Our starting design is an antibody Fv that sits against ferrous iron transport protein A from a Bacillota bacterium, meeting it with loops from both VH and VL. Every structure and outcome here is a computational prediction, and nothing comes from an assay.

The target: MLPLLKKPAGSVAVIAEIATCDRTVIRKMSSLGIVPGVSVTVLRHSPAVLLQSGHTKIALDRNLAGLVYVK

The starting design: VH: QVQLVESGGGVVQPGGSLRLSCAASGFTFSSDKMHWVRQVPGKGLEWVAIIHDGGDVKYYADSVQGRFTISRDNSKKTLFLRMNSLRAEDTAVYYCAKSIDGKFALDYWGQGTLVTVSS VL: DIQMTQSPSTLSASVGDRVTITCRASQGIRNYLAWYQQKPGKAPKLLIYKASNLESGVPSRFSGSGSGTEFTLTITSLQPEDFATYYCQQGPPKYTFGQGTKVEIK

In silico complex, binder last:
């Protein structure tokens, strides 16, 4: 299991874990479609992390992206 | 062999400032998250701060938020803690520690450096 | 911040005893819990990570269990070198230690 922030731009990953116990943050990530089992493509890391899931692009600030672990 | 060596501790007056350093060797410093943990002599452990391997993602304990700044220089394999507006309750041994991704635990610790805040 | 409460604060035991230390979180923390051992004048040593995983080089008499809000560290046959203070820790993204449990010789 590897941090999302360590995945190179252009790579595909499956979300394994959101590494927080804060239910507000878990709900926010879920509302963005960032949940375990979802496949994402990393589009870029800066200035924010941009992900693609299907036809949807999702922007995460780097603190939120730092909570995401992938397989 | 992993080594973490803290330095920069000393005696400082309340309201003063101090910068701690931690020299790392024996592992890929730029791949690991780094922490500061403190312990008042004879008392329990208190986590202070974490910095992620990229250097931009940081978290602090509420007790130090706004007064302390964690930073790292990956090219020099060095972790820092800048402590401002020091108070008597900041008196402690300060440990440098590292964590490997996925363990969510501090798998190596330095031997600590003493900070005394005394009027 | 999540608070971690250990019990007991102090425990007296004899060599060979089975020792159980508990740690309670103020809210659910899944399995994000570690256990440490600390001897006087030394830095803490990691024993257990993610509630139940034994760190490399730690004797098998140490075990961890629990999830959610309640966790235990068990030493199945206490040895002379096990007299120490034990801490639990939750995290990420922030980290919090319990107040410690001192295991003393009876």
């Amino acid at each position: 299991m590897l941090p999302l922030l360590k995945k190179p731009a252009g790579s595909v990953a499956v979300i394994a874990e959101i590494a927080t116990c804060d239910r507000t943050v878990i709900r926010k990530m879920s509302s963005l479609g960032i949940v375990p089992g979802v496949s994402v493509t990393v589009l870029r890391h800066s200035p924010a992390v941009l992900l693609q899931s299907g036809h949807t692009k999702i922007a995460l600030d780097r603190n939120l992206a730092g909570l995401v672990y992938v397989k | 062999q992993v080594q973490l060596v803290e330095s920069g501790g000393g005696v400082v007056q309340p309201g003063g400032s101090l910068r701690l350093s931690c020299a790392a060797s024996g592992f890929t410093f730029s791949s690991d998250k780094m922490h500061w943990v403190r312990q008042v002599p004879g008392k329990g452990l208190e986590w202070v701060a974490i910095i992620h391997d990229g250097g931009d993602v940081k978290y602090y304990a509420d007790s130090v938020q706004g007064r302390f700044t964690i930073s790292r220089d990956n090219s020099k394999k060095t972790l820092f803690l800048r402590m401002n507006s020091l108070r008597a309750e900041d008196t402690a041994v300060y440990y440098c520690a590292k964590s490997i991704d996925g363990k969510f635990a501090l798998d190596y610790w330095g031997q600590g450096t003493l900070v005394t805040v005394s009027s | 911040d999540i608070q971690m409460t250990q019990s007991p604060s102090t425990l007296s035991a004899s060599v060979g005893d089975r020792v159980t230390i508990t740690c309670r979180a103020s809210q659910g923390i899944r399995n994000y819990l570690a256990w440490y051992q600390q001897k006087p004048g030394k830095a803490p040593k990691l024993l257990i990570y993610k509630a139940s995983n034994l760190e490399s080089g730690v004797p098998s008499r140490f075990s961890g269990s629990g999830s959610g809000t309640e966790f235990t560290l068990t030493i199945t046959s206490l040895q002379p070198e096990d007299f120490a203070t034990y801490y639990c820790q939750q995290g990420p993204p922030k980290y919090t230690f319990g107040q410690g449990t001192k295991v003393e010789i009876k």

Numbering runs sequentially along each chain, not by an antibody scheme. Binder residues carry VH or VL, and those without a prefix belong to the target.

VH F104 lies against M1, A19 and Y69, while VL Y32 hydrogen-bonds to E17 and covers A19 through C21. VL P92 rests on A19, and VL P93 on T20 and L67. Salt bridges join VH D101 to K6, VH D56 to R62 and VL K50 to E17. Each mutant is built on, and compared with, the best design so far, which we call the baseline.

## Tryptophan at VL 29

Would swapping the baseline for the VL I29->W mutant improve our design? No, the prediction is a setback. The isoleucine only grazes C21, whereas tryptophan spreads over A19, T20 and C21. But VL R30 loses its hydrogen bond to the I18 backbone, VL Y32 leaves C21, and VL K50 loses its salt bridge. The large ring probably gains its place at its neighbours' expense.

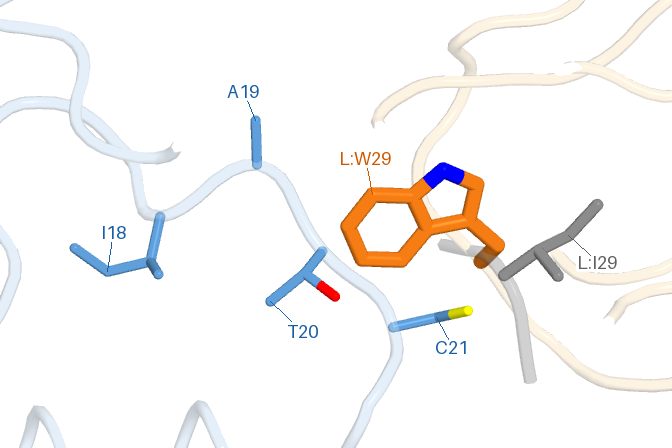
VL I29->W beside I18, A19, T20 and C21, with the old side chain gray, the new one orange and target residues blue. Throughout, dashed lines are the polar contacts of just the one model drawn; only those that persist from model to model count as bonds in the text.

## Phenylalanine at VH 52

How does VH H52->F compare with the baseline in affinity? It is predicted to match it closely. Phenylalanine keeps histidine's contact with G66 and adds L5, and VH Y59 gains a hydrogen bond to the N63 backbone. These additions bring no clear benefit, so the baseline stays.

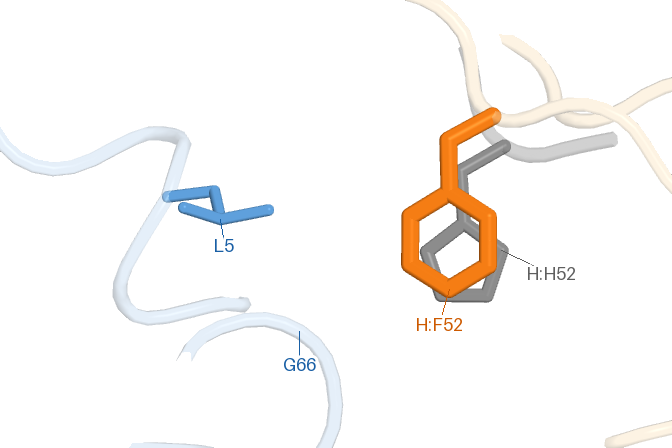
VH H52->F with target residues L5 and G66.

## Tyrosine at VL 30

Is the VL R30->Y mutant a weaker or stronger partner? Stronger, by prediction, and it becomes the baseline. Arginine's hydrogen bond to the I18 backbone gives way to a ring lying against C21 and I26, nonpolar residues that plausibly suit an aromatic face.

The VH contacts shift too. K6 trades its salt bridge with VH D101 for one with VH D53, and its backbone partner VH S31 for VH S30, while VH K33 gains a hydrogen bond to Y69.

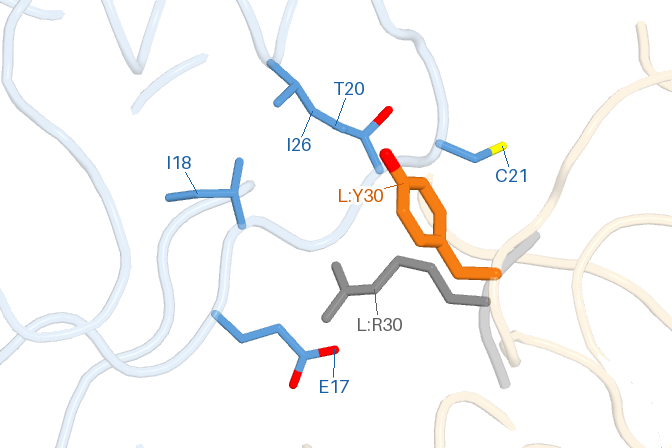
VL R30->Y with E17, I18, T20, C21 and I26.

## Aromatics at VH 52 and 104

Does VH H52->F + VH F104->W strengthen or weaken the complex? It strengthens the modelled complex, and we carry both mutations forward. VH F52 touches G66, as histidine did. VH W104 keeps the contacts with E17, A19 and Y69 and adds a hydrogen bond to E17, which an indole NH can donate and phenylalanine cannot.

The gain comes although VL K50 loses its salt bridge and VH D101 loses its P3 contact and its hydrogen bond to Y69. Since VH H52->F was neutral earlier, tryptophan is the likelier cause, but it is not tested alone.

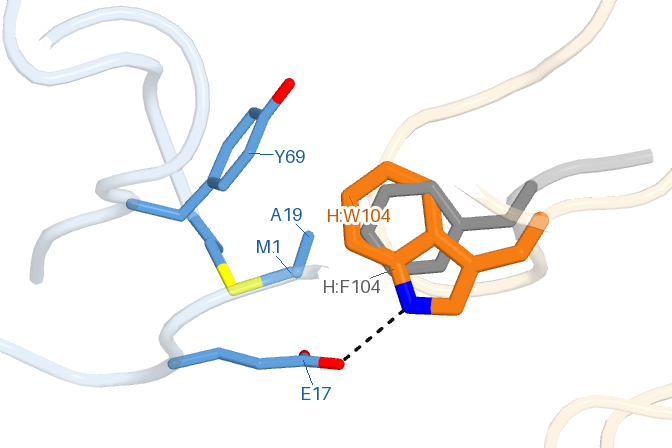
VH F104->W with M1, E17, A19 and Y69.

## Leucine at VH 57

Would moving to VH V57->L improve our design? Yes, it is a predicted improvement, and our new baseline. Valine merely brushes L5, R62 and N63, while leucine settles against R62 and N63. Its extra carbon seems to supply the reach needed to meet this helix. The salt bridge from VL K50 to E17 also returns.

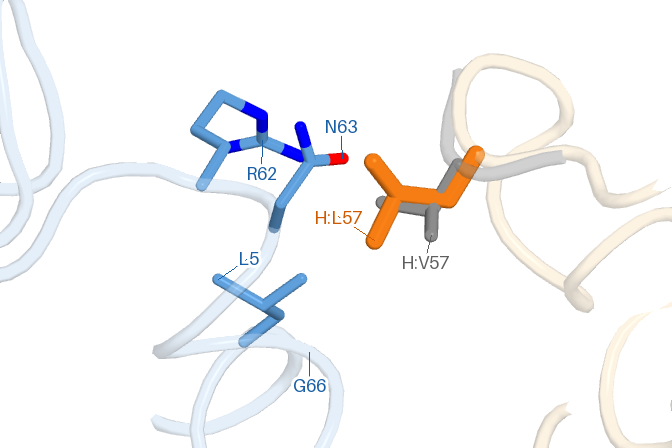
VH V57->L with L5, R62, N63 and G66.

## Tyrosine at VH 102

How does VH G102->Y measure up to the baseline? Its computed affinity falls far short. Like glycine, tyrosine hardly reaches M1. Meanwhile K6 loses its hydrogen bond to VH S30 and its close contact with VH D53, and VH L57 replaces VH F52 at G66. Perhaps the loop needs glycine's small size or backbone freedom.

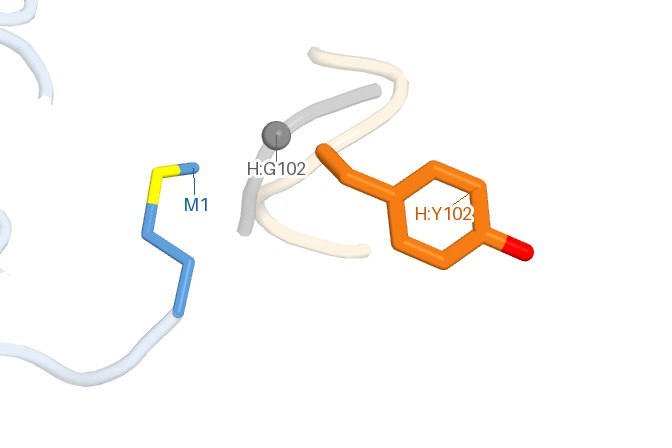
VH G102->Y with target residue M1.

## Tyrosine at VH 101

Is VH D101->Y a weaker or stronger partner for the target? Far weaker, the prediction says. Aspartate touches Y69, and tyrosine extends that to M1 and E17, even hydrogen-bonding to E17. Yet VH D53 gives up K6, salt bridge included, and bonds to Y69 instead. Losing that hold may outweigh the new contacts.

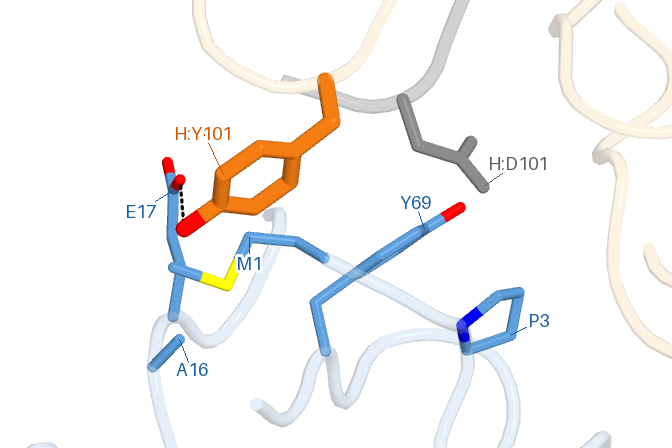
VH D101->Y with M1, P3, A16, E17 and Y69.

## Methionine at VH 104, serine at VL 32

Does VH W104->M + VL Y32->S strengthen or weaken the complex? It is predicted to weaken it greatly. Both original rings lie against E17 and hydrogen-bond to it. Without them the binder cannot be placed reliably, so we have no new contacts to read and cannot divide the blame.

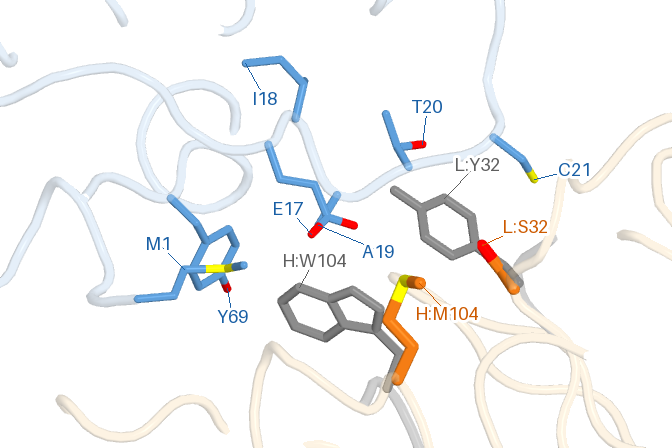
VH W104->M + VL Y32->S laid onto the baseline's pose, with M1, E17 through C21, and Y69.

## Lysine at VH 52, histidine at VH 104

Would trading the baseline for VH F52->K + VH W104->H help? No, it is a large computed setback. Lysine replaces the ring contact at G66 with a hydrogen bond to that residue's backbone. Histidine still bonds to E17 and touches E17 and Y69, but loses A19. The hydrogen bond may be insufficient without tryptophan's broad surface, though the lysine could equally be responsible.

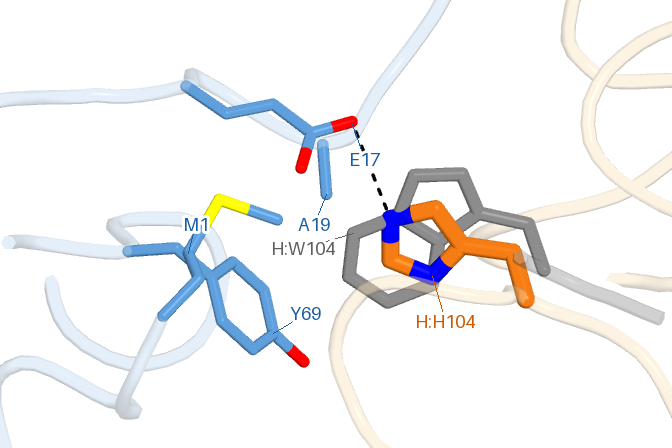
VH W104->H with M1, E17, A19 and Y69.

## Glycine at VL 32

How does VL Y32->G compare in affinity? It is expected to fall far below the baseline. Tyrosine lies against E17 and T20 and hydrogen-bonds to E17 and the I18 backbone, whereas glycine just skims C21. VH W104 picks up T20 and C21 but loses its own bond to E17. The tyrosine therefore seems both to grip the target and to help position the tryptophan.

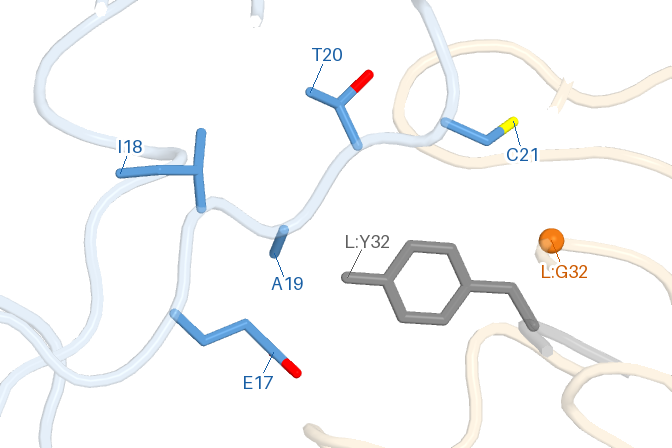
VL Y32->G with target residues E17 through C21.

## Glycine at VH 100, phenylalanine at VL 32

Is VH I100->G + VL Y32->F a weaker or stronger partner? Weaker, as modelled. Phenylalanine covers E17, T20 and C21, but with no hydroxyl it loses the hydrogen bonds to E17 and I18. That is a tempting explanation. However, although neither residue at VH 100 makes steady target contact, glycine there could loosen the loop, so the cause stays open.

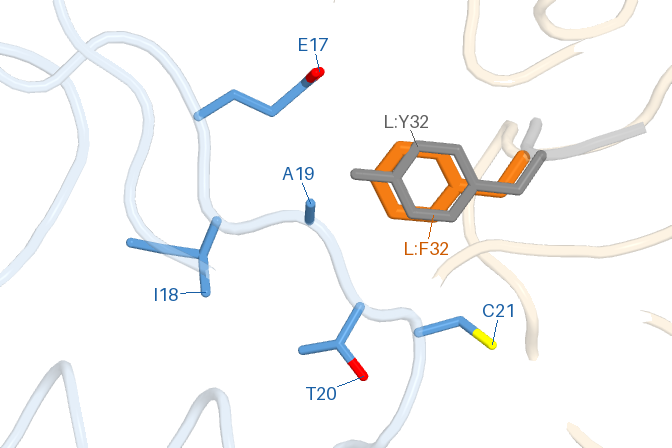
VL Y32->F with target residues E17 through C21.

## Aromatics at VH 30 and 57

Does VH S30->W + VH L57->F strengthen or weaken the complex? It weakens the predicted complex. Serine's backbone hydrogen bond to K6 disappears, and tryptophan scarcely meets that lysine. VH F57 keeps R62 and exchanges N63 for L5 and G66, while VH F52 loses G66. Either bulky newcomer might be disturbing the fit.

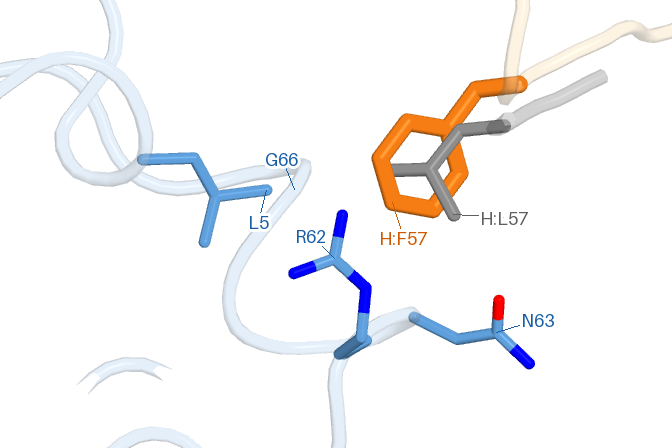
VH L57->F with L5, R62, N63 and G66.

## Leucine at VH 104

Would the VH W104->L mutant improve on the baseline? No, the prediction is a large setback. Leucine cannot hydrogen-bond to E17, makes only glancing contact with E17 and A19, and loses Y69. Contacts from VH S30 and VH D53 to K6 suffer too. With this position changed alone, we can infer that being hydrophobic is not enough, and that a broad ring probably matters.

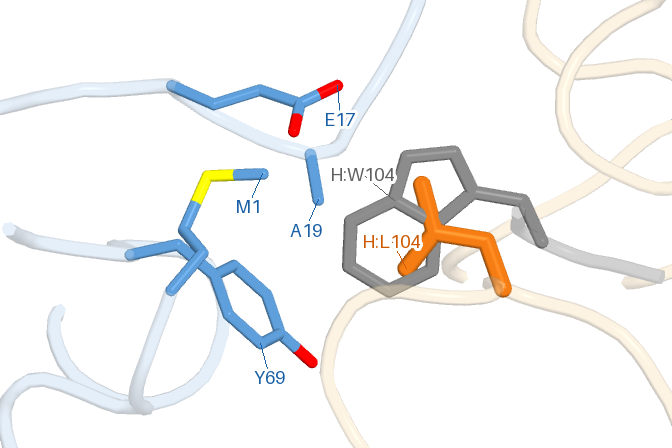
VH W104->L with M1, E17, A19 and Y69.

## Serine at VL 93

How does VL P93->S fare against the baseline? Its predicted affinity is far lower. Proline nestles against T20 and L67, while serine only brushes them and A19. VL Y32 also loses T20, though VL P92 gains it. Proline likely provides both a nonpolar surface and a rigid loop shape.

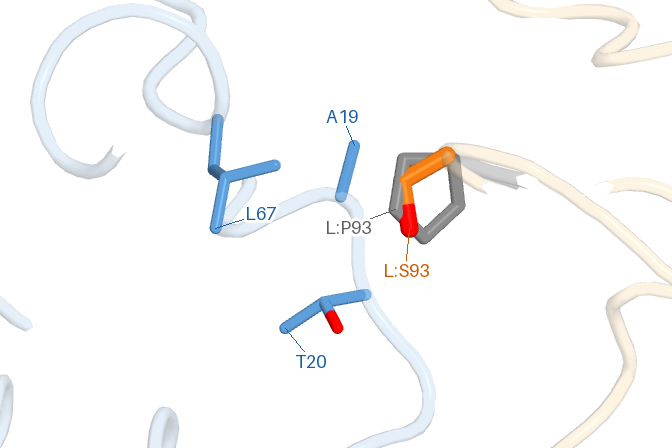
VL P93->S with A19, T20 and L67.

## Glutamine at VH 31, isoleucine at VH 104

Is VH S31->Q + VH W104->I a weaker or stronger partner? Much weaker by computation, with no dependable bound structure to inspect. The serine was only just in touch with K6, whereas the tryptophan engaged E17, A19 and Y69. The leucine mutant makes losing the tryptophan our main suspect, without clearing the glutamine.

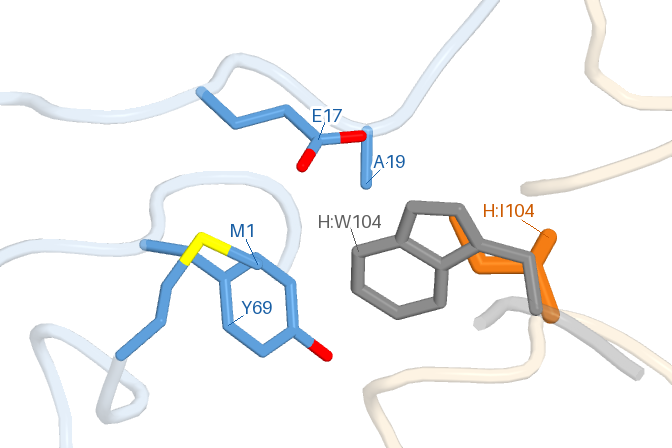
VH W104->I with M1, E17, A19 and Y69.

## Aromatics at VL 30 and 92

Does VL Y30->W + VL P92->Y strengthen or weaken the complex? It is expected to weaken it severely. In the baseline, VL Y30 meets C21 and VL P92 meets A19, but the mutant's placement is too uncertain to show what follows. Crowding or the loss of proline's rigidity is plausible, though no contacts confirm either.

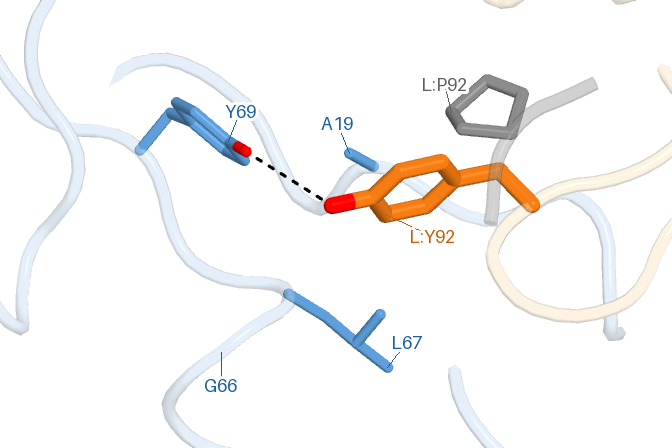
VL P92->Y with A19, G66, L67 and Y69.

## Arginine at VL 30

Would restoring the starting residue with VL Y30->R improve our design? No, it is a predicted setback. Arginine hydrogen-bonds to the backbones of I18 and T20 but gives up tyrosine's contact with C21, and VH D53 sits less closely against K6. Again the ring is preferred, perhaps because arginine's bonds do not repay the cost of ordering a flexible, well-hydrated side chain.

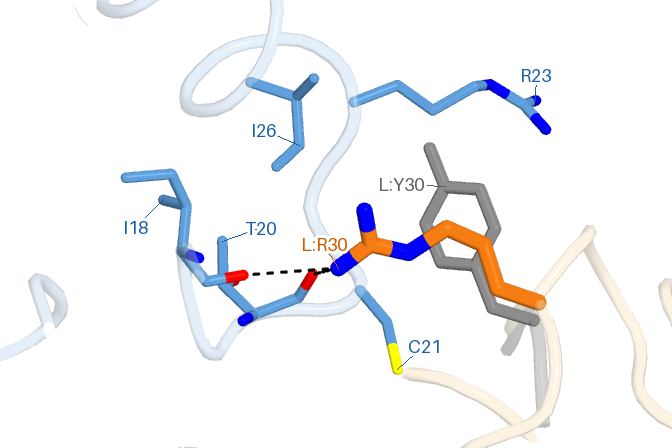
VL Y30->R with I18, T20, C21, R23 and I26.

## What the target wants

The best design carries VH H52->F + VH V57->L + VH F104->W + VL R30->Y. It is predicted to bind far better than the start, and its interface is modelled with confidence.

Its sequence: VH: QVQLVESGGGVVQPGGSLRLSCAASGFTFSSDKMHWVRQVPGKGLEWVAIIFDGGDLKYYADSVQGRFTISRDNSKKTLFLRMNSLRAEDTAVYYCAKSIDGKWALDYWGQGTLVTVSS VL: DIQMTQSPSTLSASVGDRVTITCRASQGIYNYLAWYQQKPGKAPKLLIYKASNLESGVPSRFSGSGSGTEFTLTITSLQPEDFATYYCQQGPPKYTFGQGTKVEIK

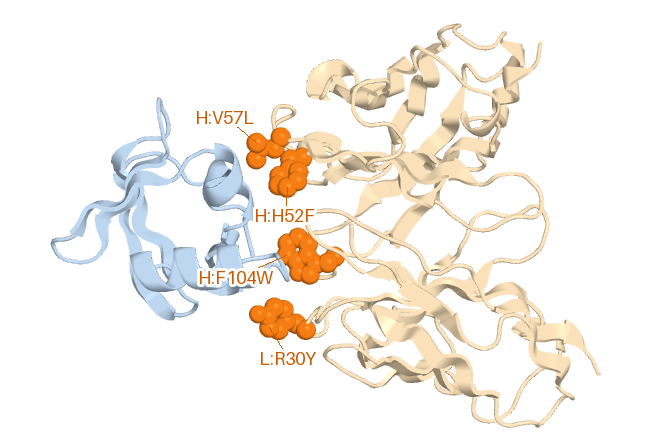
The whole final complex, with the target pale blue, the binder pale orange and side chains that differ from the start as orange spheres.

So what should a binder offer this target? Around E17, A19, T20 and Y69, the predictions favor aromatic rings that can also donate hydrogen bonds: tryptophan at VH 104 and tyrosine at VL 32. Nearby they favor tyrosine over arginine at VL 30, facing C21, and proline at VL 93 against T20 and L67, with VL P92 retained at A19. Along the helix, leucine at VH 57 suits R62 and N63, while histidine or phenylalanine serves at VH 52 against G66.

The favored design also keeps complementary charges, with VH D53 at K6, VH D56 at R62 and VL K50 at E17. The predictions argue against removing the central rings, and against adding large aromatics at VL 29, VH 101 or VH 102. A bigger side chain can make more contacts of its own while its neighbours lose theirs, so judge each mutation across the whole interface.